An arginine on a loop, set between an asparagine and an aspartate, offers a binder two things at once: a positive charge to pair with and a long side chain to lie against. It belongs to our target, a DUF3052 domain-containing protein from Cyclobacteriaceae.

Here is the target: MDPLLKKLNFKPDMKIRVWNAPTELTPLIQSWQEAGLLAVEGEIPTFMIAFVTCKEEVERVFPEIHQQSPEDELIWLAYPKGSSKKYKASINRDHGWGMLGNLNYEPVRQIAIDEDWSALRFRKTRYIKTMTRKFSAKNQ

And here is our starting minibinder, 68 residues long: QLQFESEEEEQEYFFLMLKEMFEYYGLSPDSPLFDFLLDAHEKSGLSAEEMLRIAEPLVAAVARRARQ

Every structure and change in binding we discuss is a computer prediction, with nothing measured at the bench.

That arginine is the target's R93. The binder meets it with F15 from its first helix and F34 and D35 from its second. Each mutant is compared with the parent, the best design so far, and its substitutions are kept only when I say so.

We begin with E12D, F15E and E56F, and computed binding falls sharply. In the parent, E12 pairs with target R121 and R123, F15 lies against target R93, P107, V108 and R109, and E56 touches target Q140. The mutant has no reliable placement, so we cannot divide the blame.

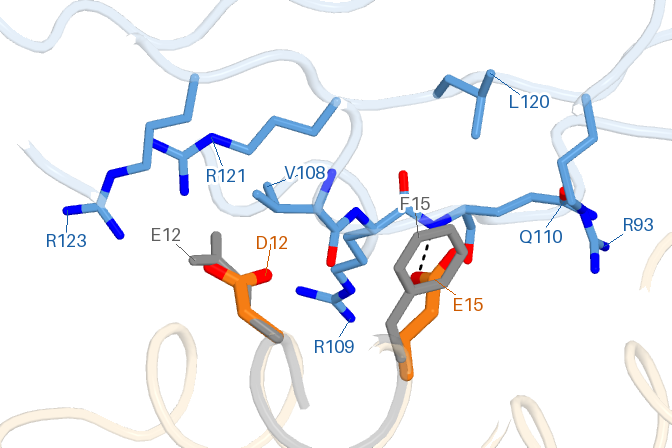
F15E and E12D near target R93, V108, R121 and R123, with old side chains gray, new ones orange and target residues blue. Throughout, dashed lines are the polar contacts of just the one model drawn; a bond that most other predictions lack is treated as absent in the text.

Pair F15E with E9W, and computed binding again goes far down. No dependable complex emerges. Tryptophan cannot keep E9's salt bridge to target K129, and glutamate is probably a poor replacement for a packed aromatic ring, even among arginines.

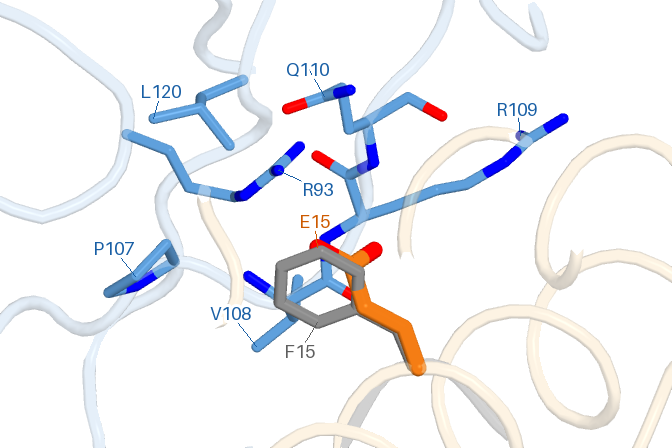
F15E, laid onto the parent's pose, beside target R93, P107, V108 and R109.

With F15Q and D30W, computed binding drops steeply, and the binder's position is uncertain. Glutamine is uncharged but lacks the ring's flat, nonpolar face. Meanwhile, tryptophan adds bulk where D30 hydrogen-bonds to target N92 and D94, so either could hurt.

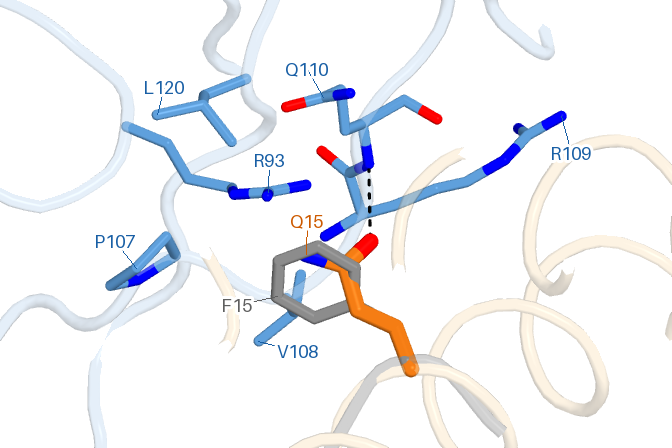
F15Q beside target R93, V108 and L120.

What about F15Y with L38F? Computed binding plunges, leaving no trustworthy structure. Tyrosine's hydroxyl may not fit where F15 sits, or phenylalanine may crowd the spot where L38 grazes target Q110.

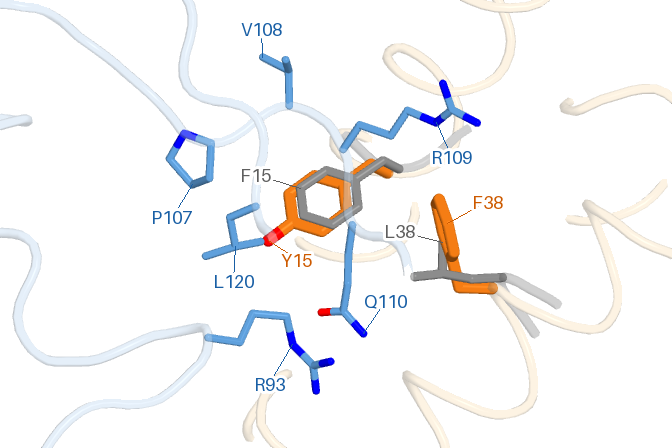
F15Y and L38F near target R93, V108 and Q110.

The mutant carrying E12G and Y13M lowers computed binding. Methionine keeps Y13's contact with target M131, but glycine gives up the salt bridges to target R121 and R123, and the binder shifts. Lost charge pairing is a plausible cause, as is glycine's tendency to loosen a helix.

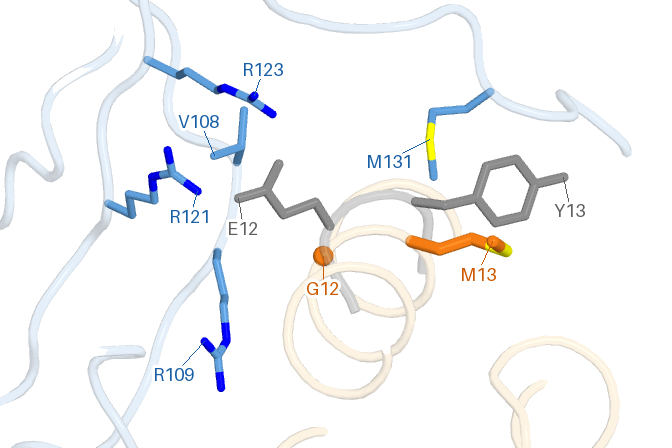
E12G and Y13M with target V108, R121, R123 and M131.

Next come Y13V and F34E, and computed binding goes down. Valine touches target T132 instead of M131, while glutamate forms a salt bridge with target R93. But the binder moves, and its loop loses hydrogen bonds around that arginine while gaining another. The new charge pair apparently cannot cover the losses.

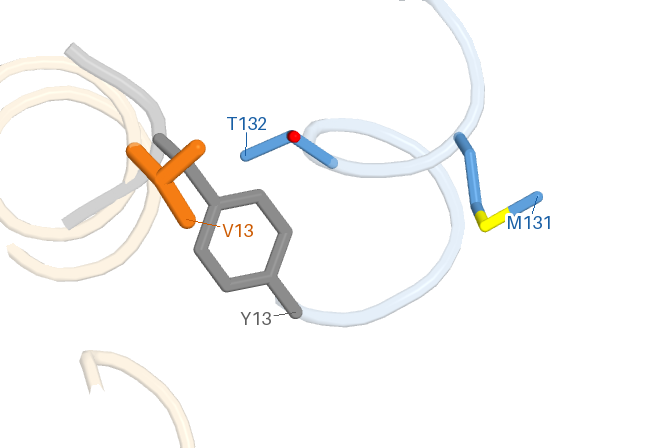
Y13V beside target M131 and T132.

On its own, E5Y reduces computed binding. This binder loop position trades a salt bridge with target K129 for packing against target M131, which suggests the charge is worth more here than a ring.

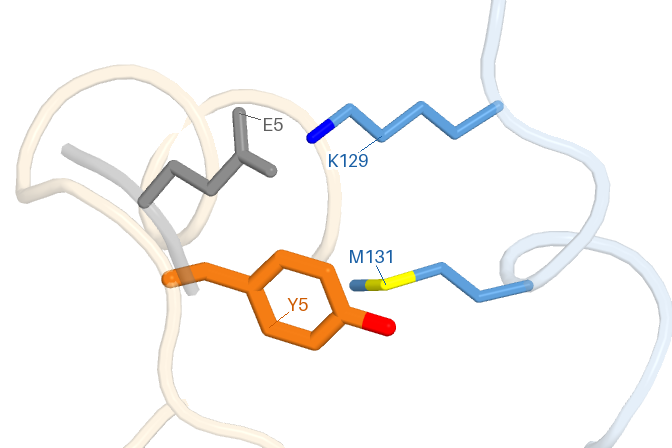
E5Y with target K129 and M131.

D30N with R53A leaves computed binding about level. Asparagine loses the hydrogen bond to target N92 but stays against it and keeps the backbone bond to target D94. Position 53, on the binder's third helix, has no lasting target contact either way.

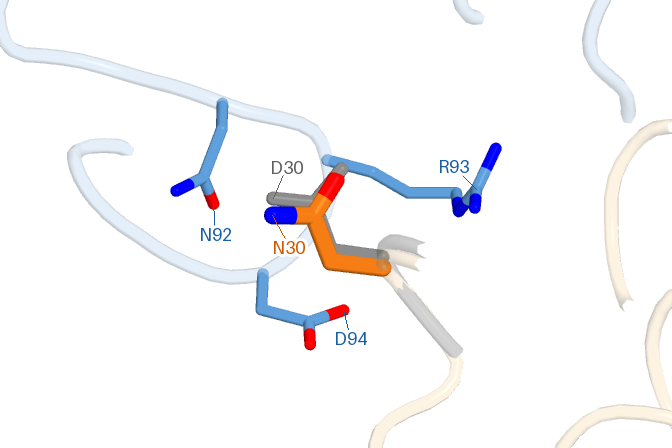
D30N beside target N92, R93 and D94.

Try D30Q with E49D, and computed binding hardly moves. Glutamine retains only packing against target D94, and binder position 49 stays out of the interface. The aspartate's hydrogen bonds therefore seem dispensable.

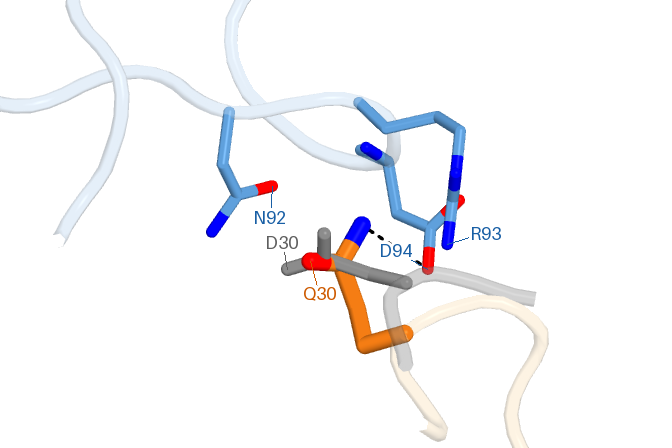
D30Q beside target N92, R93 and D94.

When M17R joins D35A, computed binding declines. Alanine removes D35's salt bridge to target R93 and hydrogen bond to target Q110, and the binder shifts. Where M17 brushes target R133 and F135, arginine finds no steady partner, perhaps because like charges repel. Both substitutions may contribute.

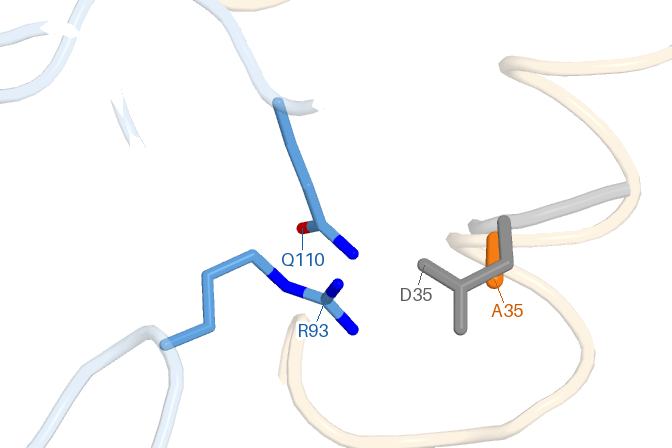
D35A with target R93 and Q110.

Now take M17E, P29V and D30N: computed binding goes up. Where methionine made only glancing contact, E17 pairs with target R133 and hydrogen-bonds to the backbone of target K134. V29 keeps the backbone bond to target R93 and adds packing, while N30 simply rests on target N92. Binder E20 and E56 also gain salt bridges, to target R133 and K134 respectively. Matching acids to this basic stretch is an appealing explanation, though no substitution is isolated. All three pass into the new parent.

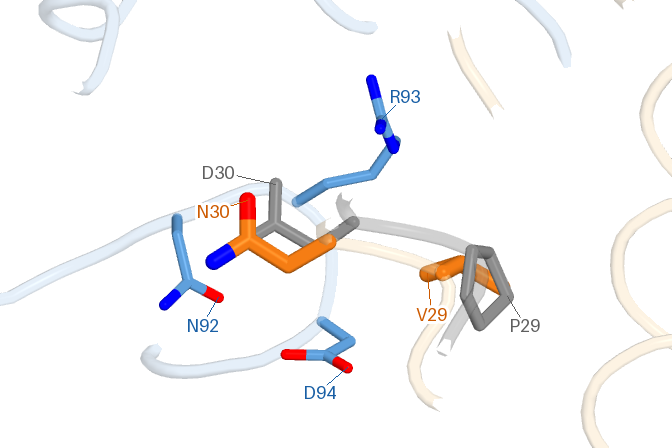
D30N and P29V beside target N92, R93 and D94.

From there, E5D with D35R sends computed binding far down, with no credible pose to inspect. The shorter aspartate may struggle to reach target K129, and arginine puts a positive charge where D35 paired with target R93, which probably causes repulsion.

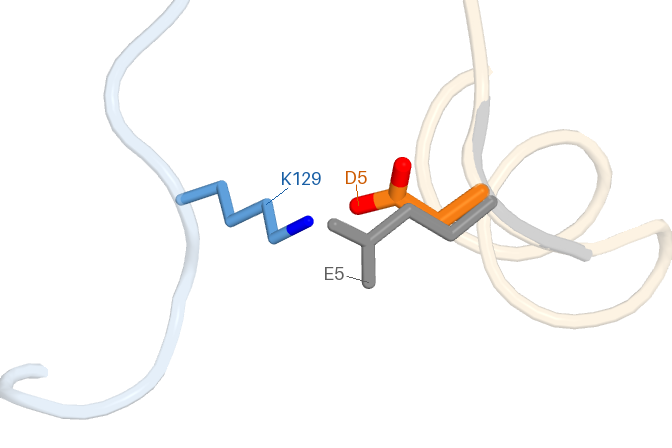
E5D, laid onto the parent's pose, near target K129.

E20D alone makes little difference to computed binding. The shorter acid loses a hydrogen bond to the backbone of target S136, but it still pairs with target R133 and lies against target F135 and S136, which seems sufficient.

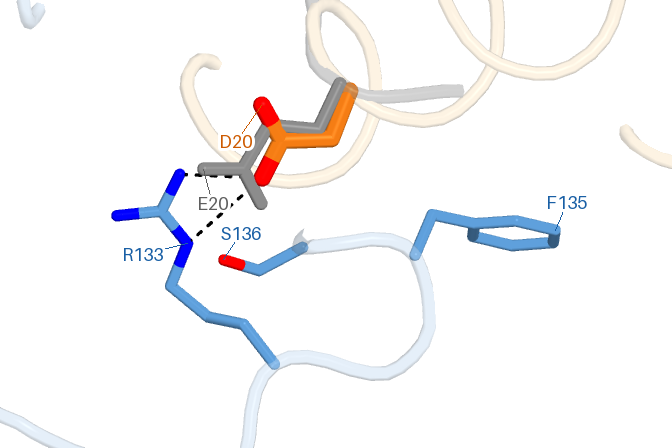
E20D with target R133, F135 and S136.

Reverse a charge with E23R, and computed binding rises. The glutamate had no stable partner, whereas arginine reaches target N139. Elsewhere, binder E17 gains a hydrogen bond to target S136, and binder K19 gains one to the backbone of target P107, although other bonds go, including binder E20's bridge to target R133. The benefit may lie in this wider rearrangement. This mutant becomes the parent.

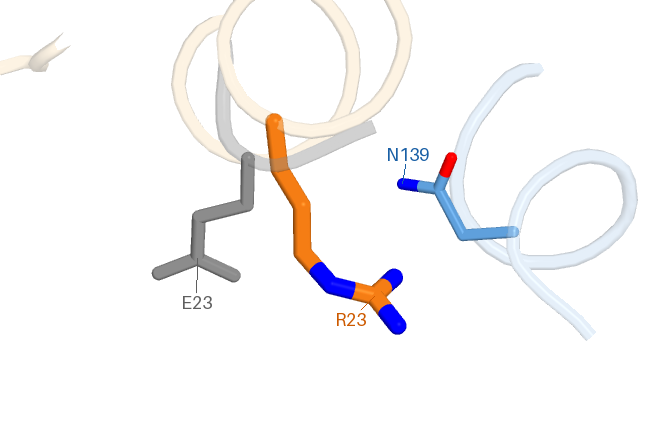
E23R beside target N139.

With F15Q by itself, computed binding collapses, and the binder cannot be placed reliably. The parent's ring nestles among target R93, P107, V108, R109, Q110 and L120. Here the loss belongs to one substitution, presumably because a flexible, polar amide cannot replace that packing.

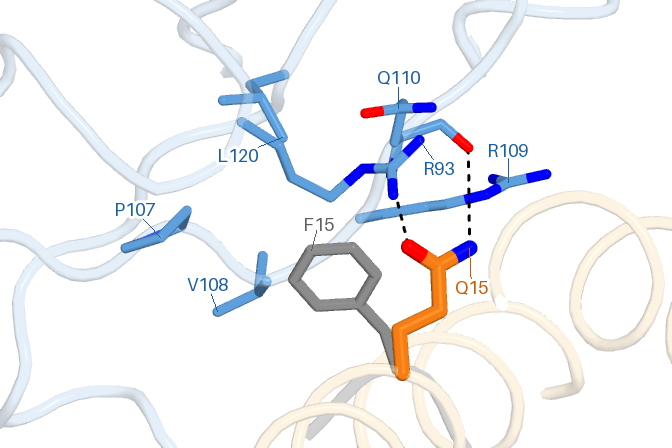
F15Q among target R93, P107, V108, R109, Q110 and L120.

Q11W together with K19M raises computed binding. Tryptophan gives up glutamine's hydrogen bond to target R109 but still lies against it. Methionine exchanges lysine's bonds to target E106 and P107 for packing on target R93. Nonpolar surface may suit these arginines, though we cannot credit either substitution separately. Binder Y25 also gains contact with target F135. We carry both substitutions forward.

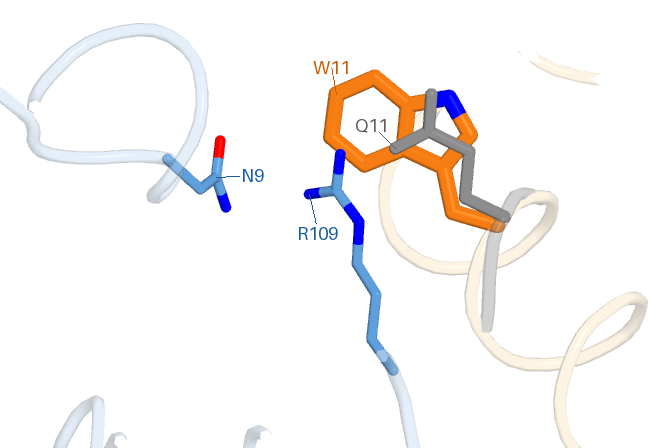
Q11W with target N9 and R109.

After Q3W, computed binding is lower. Both side chains only skim target M131, so local contacts do not explain it. Farther off, binder Y25 leaves target F135, and binder N30 loses a hydrogen bond to target D94.

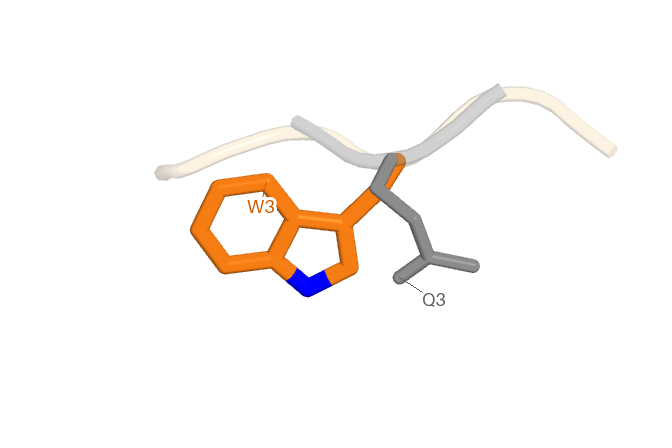
Q3W, with no target residue close enough to draw.

Combine E20D, S47T and L58I, and computed binding holds roughly steady. Aspartate swaps hydrogen bonds to target N139 for a salt bridge to target R133, apparently an even trade. The other two positions make no consistent target contact, and the parent stays.

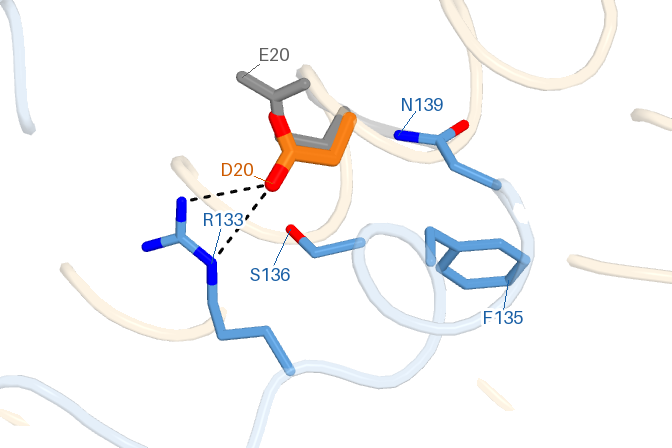
E20D with target R133, F135, S136 and N139.

Our best design, then, carries Q11W, M17E, K19M, E23R, P29V and D30N. Its computed binding is far above the start's, and its interface is predicted with confidence.

Here is its sequence: QLQFESEEEEWEYFFLELMEMFRYYGLSVNSPLFDFLLDAHEKSGLSAEEMLRIAEPLVAAVARRARQ

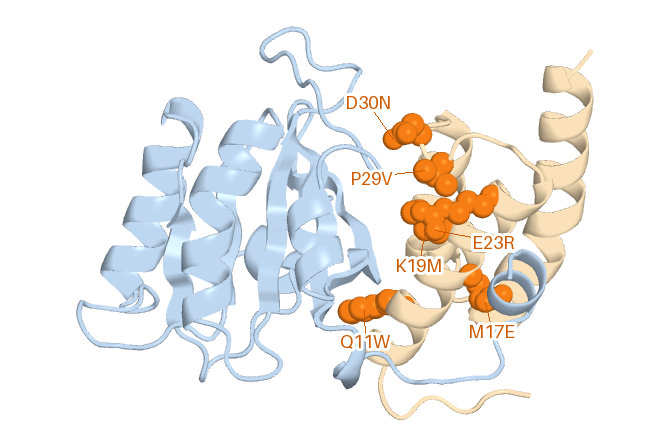
The whole final complex, with the target pale blue, the binder pale orange and side chains that differ from the start as orange spheres.

So what does this target want? Most clearly, the predictions favor phenylalanine at binder position 15, between target R93 and the neighboring strands. Around it they favor acids facing the target's basic residues: E5 for K129 and, on the evidence of combined substitutions, E12 for R121 and R123, E17 for R133, and D35 for R93. They also favor designs with nonpolar side chains along the target's arginines, W11 on R109 and M19 and F34 on R93, and they prefer arginine to glutamate at binder position 23.

There is room for either acid at binder position 20, and for aspartate, asparagine or glutamine at 30. What the predictions discourage is a polar replacement for F15, tryptophan at position 3, and removing or reversing the charge at 5, 12 or 35.